A tryptophan on a β-strand is the bulkiest residue of this site on the addiction module toxin RelE from the Parcubacteria group. The binder is a nanobody (VHH), numbered sequentially rather than by an antibody scheme. All structures and binding outcomes here come from computation, and none has been measured.

Target: MNWKIDFSASSLKFLKQNNLEEHFIIDKIKLALRKFKGENININLKKLSGEWEGFYRIRSGRMRIIIEFQFRKNRAHIEEIDWRGNVYK

Starting nanobody: QVKLQESGGGLVQPGESLTLSCAVSVRISDILVTGWYRQAPGKQREMVASILDDGSTYYLDSVKGRFTVSRDNTKNTVKLQMNSLKPEDTAIYYCNANVPRGGGTAQYWGQGTQVTVSS

The starting design is the first parent, and each new design is built on and compared with the current parent.

## Design 1: p.Gly104Ala

The p.Gly104Ala swap is predicted to be neutral for binding. Gly104 in the binder's CDR3 has no steady contact, and alanine only grazes target Asn18, Trp83 and Tyr88. The added methyl seems too small to matter, and the parent stays.

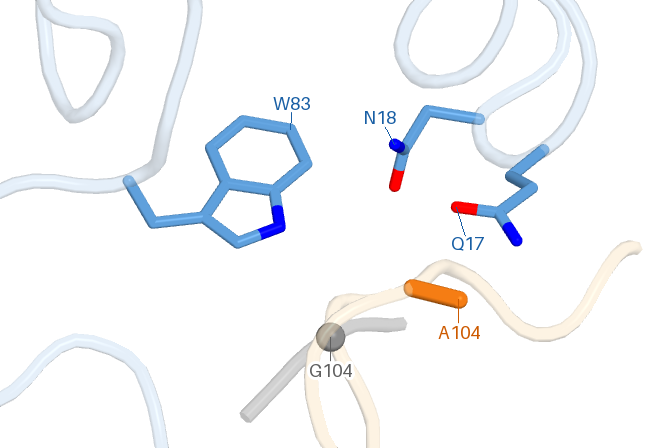
Position of p.Gly104Ala near target Gln17, Asn18 and Trp83, with the old side chain gray, the new one orange and target residues blue. Only one of the repeated predictions is pictured each time, with dashes for its possible hydrogen bonds; only those that persist from model to model count as bonds in the text.

## Design 2: p.Leu32Phe/p.Gly103Ser

With p.Leu32Phe/p.Gly103Ser present, the binder's hold is expected to loosen. In the parent, CDR1 Leu32 rests against target Arg62 and Trp83, while CDR3 Gly103 has no stable partner. The variant cannot be placed reliably. A rigid ring may crowd the space leucine fills, but neither swap is tested alone, and both are dropped.

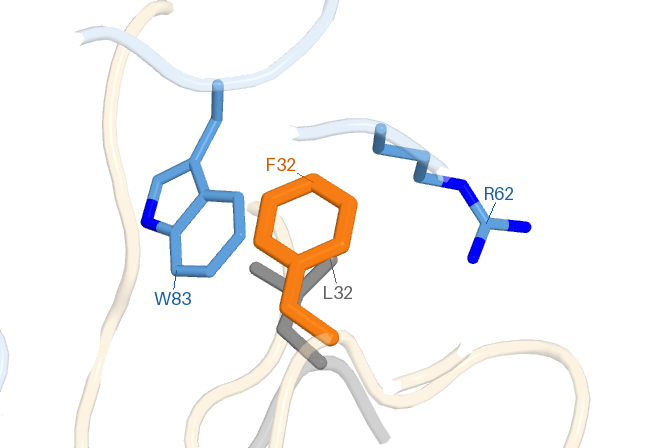
The p.Leu32Phe swap beside target Arg62 and Trp83.

## Design 3: p.Val33Ala

Predicted binding with p.Val33Ala is about equivalent to the parent's. CDR1 Val33 lies against target Leu20 and Trp83, whereas alanine only brushes Leu20. That hydrophobic contact apparently contributes little, though trimming it brings no gain, so valine stays.

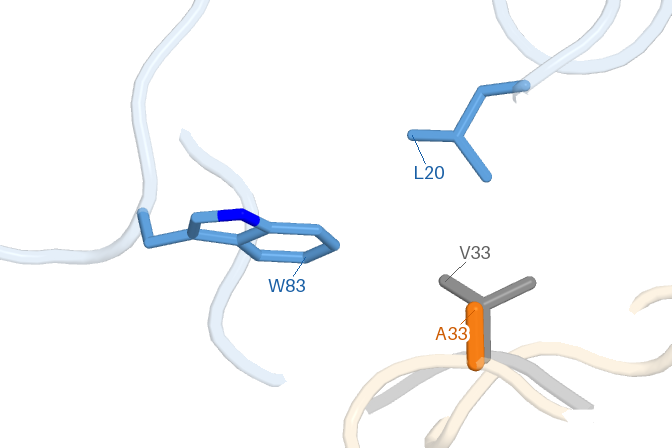
The p.Val33Ala swap with target Leu20 and Trp83.

## Design 4: p.Ser29Leu

The p.Ser29Leu swap makes little difference to computed binding. CDR1 position 29 hydrogen-bonds to target Arg62 through its backbone, which leucine does as well as serine. Framework Met47 picks up contact with target Phe24 without evident benefit, and the parent is kept.

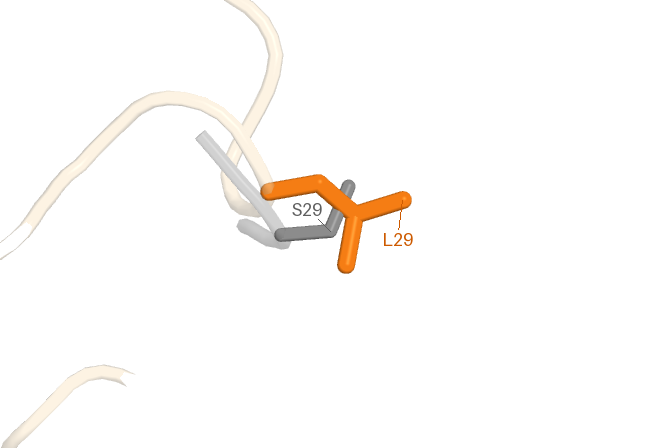
The p.Ser29Leu swap, with no target residue close enough to draw.

## Design 5: p.Ile31Val/p.Tyr58Ser

With p.Ile31Val/p.Tyr58Ser in place, the predicted grip holds about steady. CDR1 position 31 goes from a backbone hydrogen bond with target Arg62 to a glancing touch. In CDR2, Tyr58 covers target Glu21, His23 and Phe24 and hydrogen-bonds to His23. Serine gives up Glu21 but retains the bond and the Phe24 contact, which may be enough. Neither swap is adopted.

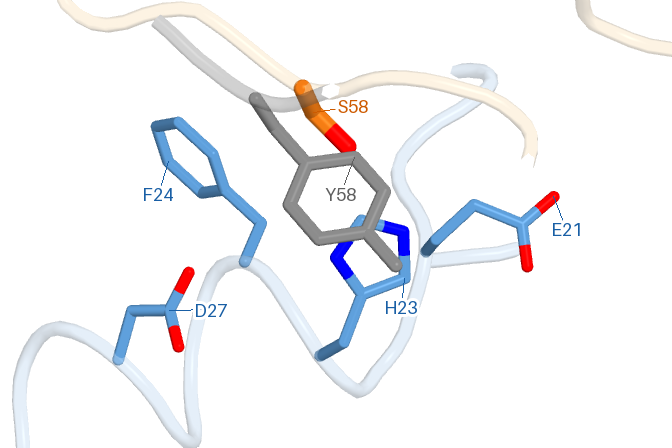
The p.Tyr58Ser swap facing target Glu21, His23, Phe24 and Asp27.

## Design 6: p.Asp54His

Against the parent, p.Asp54His is predicted to bind far more weakly. CDR2 Asp54 forms a salt bridge with target Lys28, hydrogen-bonds to Ser60 and fits against Ser60 and Gly61. With histidine, no dependable binding pose emerges. Losing the negative charge opposite the lysine is a plausible cause, as is the added bulk. Aspartate stays.

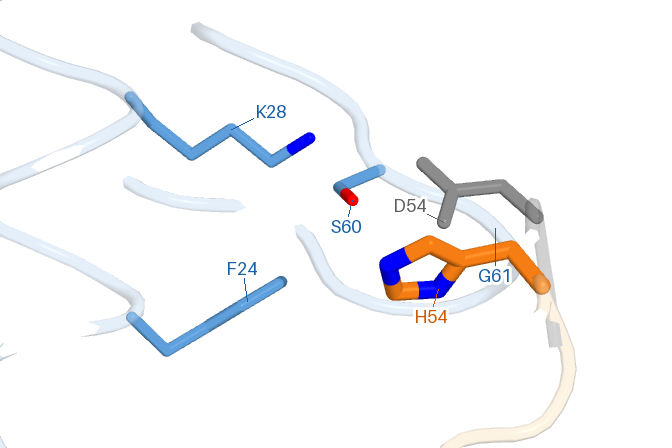
The p.Asp54His swap among target Phe24, Lys28, Ser60 and Gly61.

## Design 7: p.Ser29Ile

The p.Ser29Ile swap is neutral for modelled binding. Like serine and leucine, isoleucine leaves the backbone bond to target Arg62 intact, suggesting that this side chain has little role. The parent is unchanged.

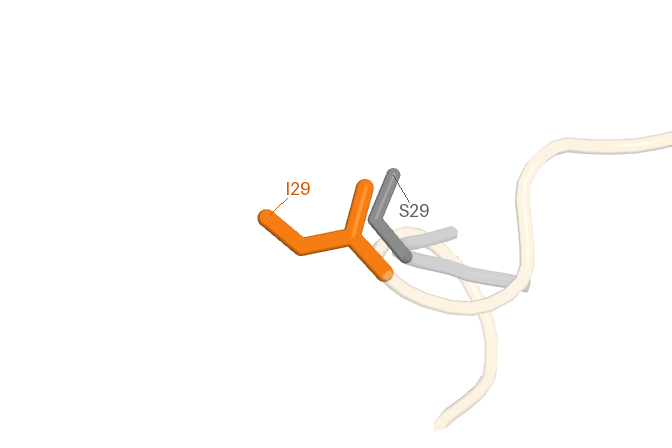
The p.Ser29Ile swap, with no target residue within drawing range.

## Design 8: p.Val33Ile/p.Thr105Arg

Given p.Val33Ile/p.Thr105Arg, the hold on the target is predicted to slacken. In the parent, Val33 and CDR3 Thr105 both touch target Trp83, and Thr105 hydrogen-bonds to target Asn18. The variant's position is uncertain. Both swaps add bulk near the tryptophan and could crowd it, but their effects cannot be separated. The pair is discarded.

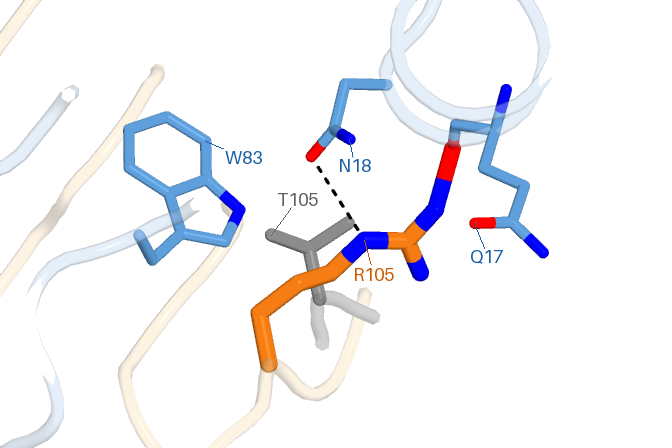
The p.Thr105Arg swap near target Gln17, Asn18 and Trp83.

## Design 9: p.Gln107Val

Compared with the parent, p.Gln107Val is stronger in predicted binding. CDR3 Gln107 hydrogen-bonds to target Asn19, while valine sits against both Asn18 and Asn19. Binder Asn98 also gains a hydrogen bond to Asn18. A compact side chain may settle against these asparagines better than a long, flexible amide whose bond competes with water. This design becomes the parent.

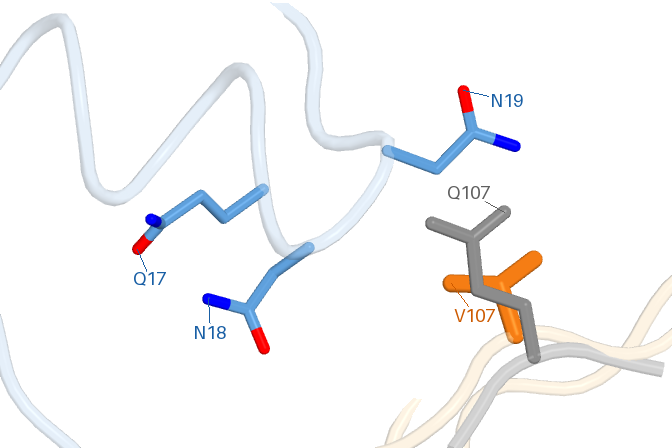
The p.Gln107Val swap alongside target Gln17, Asn18 and Asn19.

## Design 10: p.Leu52Ile

The p.Leu52Ile swap helps predicted binding. Both side chains at this CDR2 position meet target Phe24, and binder Ser56 now joins them on that ring. In CDR3, Asn98 shifts its hydrogen bond from target Asn18 to Asn19, Thr105 leaves target Trp83, and Val107 leaves Asn18. Isoleucine's earlier branch may seat CDR2 better on the phenylalanine, though the mixed changes offer no firm explanation. The swap is carried forward.

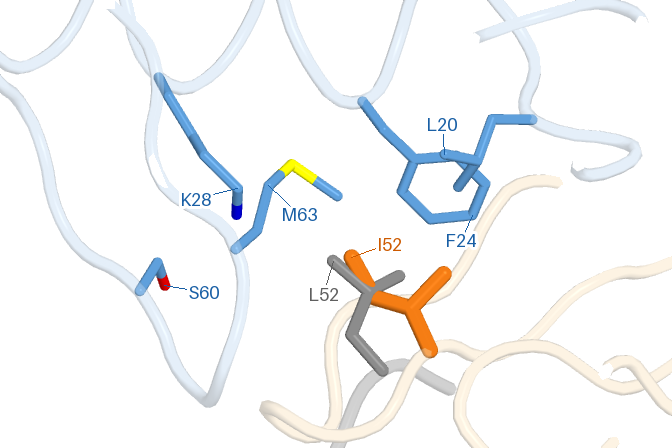
The p.Leu52Ile swap amid target Leu20, Phe24, Lys28, Ser60 and Met63.

## Design 11: p.Tyr58Asn

With p.Tyr58Asn, the binder's hold is expected to loosen greatly. Asparagine keeps the target Phe24 contact but loses Glu21 and His23, including the hydrogen bond. Binder Asp54 also loses its salt bridge, Ser50 its contact with Phe24, and Asn98 its bond to target Asn19. Regained contacts at binder Tyr37 and Thr105 do not compensate.

Serine was tolerated here in an earlier parent, alongside another swap, so the missing ring alone is an unlikely explanation. Asparagine may instead unsettle CDR2 more widely. Tyrosine stays.

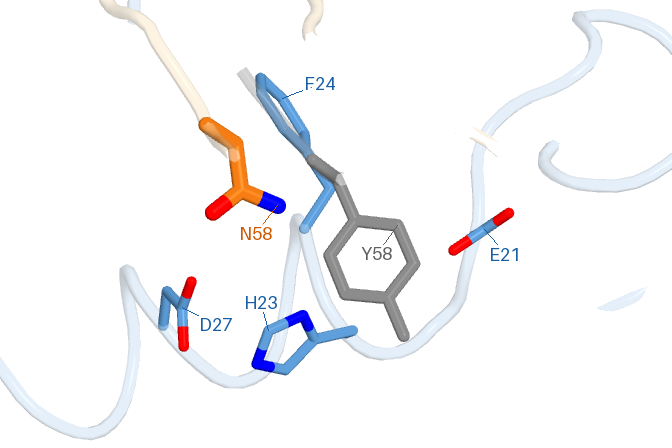
The p.Tyr58Asn swap opposite target Glu21, His23, Phe24 and Asp27.

## Design 12: p.Leu32Ile

Relative to the parent, p.Leu32Ile is far weaker in computed binding. Isoleucine still touches target Arg62 and Trp83, but binder Val33 loses Trp83 and Tyr58 loses its bond to target His23. These losses seem small for such a drop. With the earlier phenylalanine design, the result suggests that leucine's particular shape matters here, and it is retained.

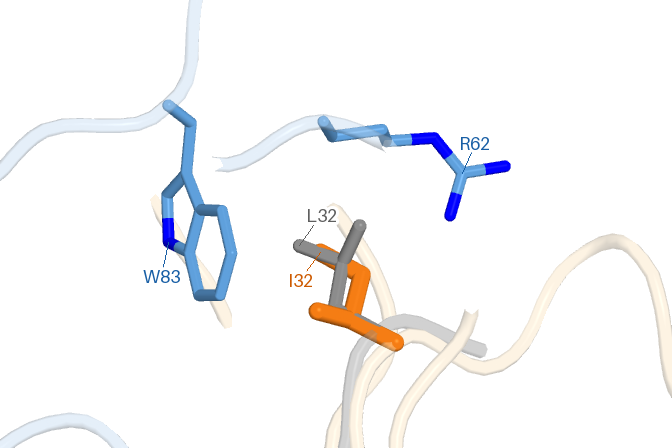
The p.Leu32Ile swap next to target Arg62 and Trp83.

## Design 13: p.Ser29Gly/p.Gly103Met

The p.Ser29Gly/p.Gly103Met pair leaves predicted binding about level. Even glycine at position 29 preserves the backbone bond to target Arg62. Gly103 skims target Tyr88 in this parent, and methionine finds no lasting contact. Binder Tyr58 again loses its bond to target His23, so that bond seems dispensable. The parent stands.

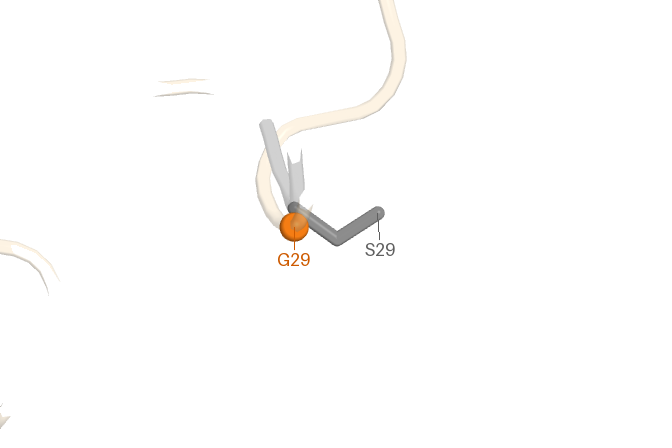
The p.Ser29Gly swap, with no target residue near enough to show.

## Design 14: p.Asp30Glu/p.Asn98Thr

Provided p.Asp30Glu/p.Asn98Thr is present, the hold is predicted to tighten. Either acid at CDR1 position 30 only grazes target Arg62. At position 98, threonine keeps contact with target Asn18 and trades the bond to Asn19 for one to Asn18's backbone. Binder Val107 returns to Asn18, while Val33 leaves target Leu20. The short hydroxyl side chain may draw CDR3 closer, but neither swap is isolated. Both enter the parent.

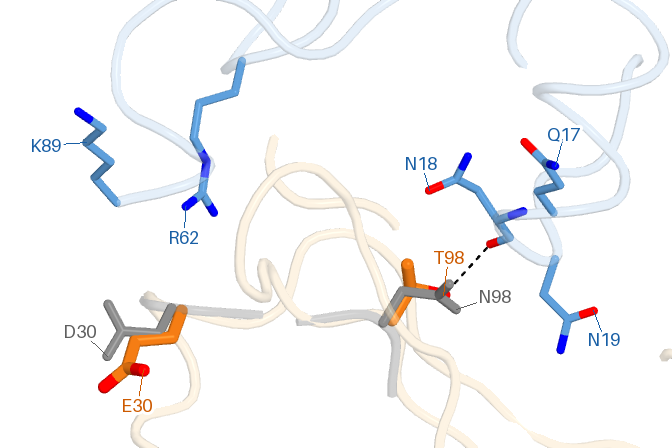
The p.Asn98Thr and p.Asp30Glu swaps with target Gln17, Asn18, Asn19, Arg62 and Lys89.

## Design 15: p.Glu30Asp/p.Asp54Asn

Set against the parent, p.Glu30Asp/p.Asp54Asn is predicted to be far weaker. Position 30 remains marginal to target Arg62. Asn54 keeps the bond to target Ser60 and touches Gly61, but cannot form the salt bridge to Lys28. Binder Ser56 also loses its bond to Lys28, and Tyr58 leaves target Glu21, while Val33 and Asp53 gain packing.

Asparagine is nearly aspartate's size, so together with the histidine result this points to charge, although the second swap may contribute. Neither is kept.

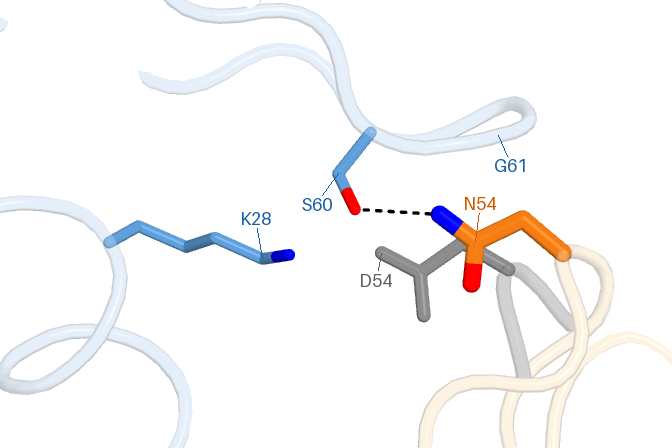
The p.Asp54Asn swap near target Lys28, Ser60 and Gly61.

## Design 16: p.Thr57Val

The p.Thr57Val swap is predicted to be neutral. Threonine and valine at this CDR2 position both only skim target Phe24, so exchanging a hydroxyl for a methyl probably changes little. Threonine stays.

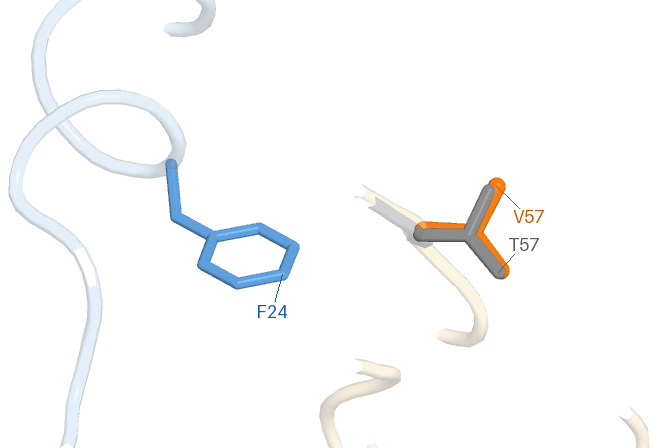
The p.Thr57Val swap near target Phe24.

## What the target wants

The best design overall is design 14, carrying p.Asp30Glu/p.Leu52Ile/p.Asn98Thr/p.Gln107Val. It is predicted to bind far better than the start, with a confidently modelled interface.

Final nanobody: QVKLQESGGGLVQPGESLTLSCAVSVRISEILVTGWYRQAPGKQREMVASIIDDGSTYYLDSVKGRFTVSRDNTKNTVKLQMNSLKPEDTAIYYCNATVPRGGGTAVYWGQGTQVTVSS

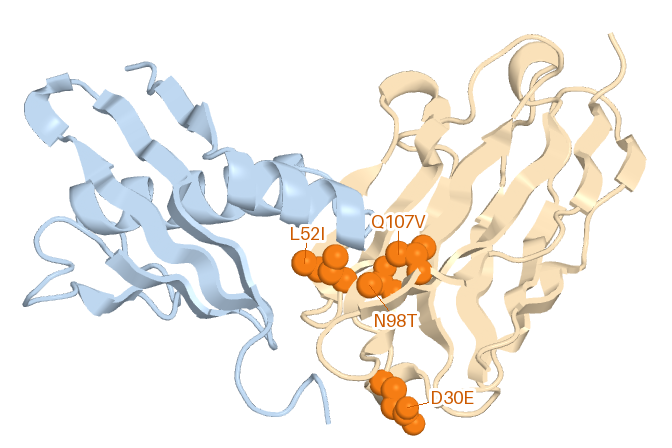
The whole final complex, with the target pale blue, the binder pale orange and side chains that differ from the start as orange spheres.

The predictions favor aspartate at binder position 54, pairing with target Lys28 and Ser60. Beside it, binder Asp53 forms a salt bridge with target Arg62, though it is never varied. Target Phe24 suits a hydrophobic isoleucine at 52, surrounded by binder Ser50, Ser56 and Tyr58. Target Arg62 and Trp83 appear best served by leucine at 32. Around target Asn18, the predictions favor compact CDR3 side chains: Val107, the original Thr105, and Thr98 as introduced with Glu30.

Binder position 29 works through its backbone and accepts varied side chains, while the modest swaps at 57 and 104 change little. The predictions argue against removing the charge at 54, isoleucine at 32 and asparagine at 58. Less certainly, since those swaps come in pairs, they also argue against added bulk near target Trp83.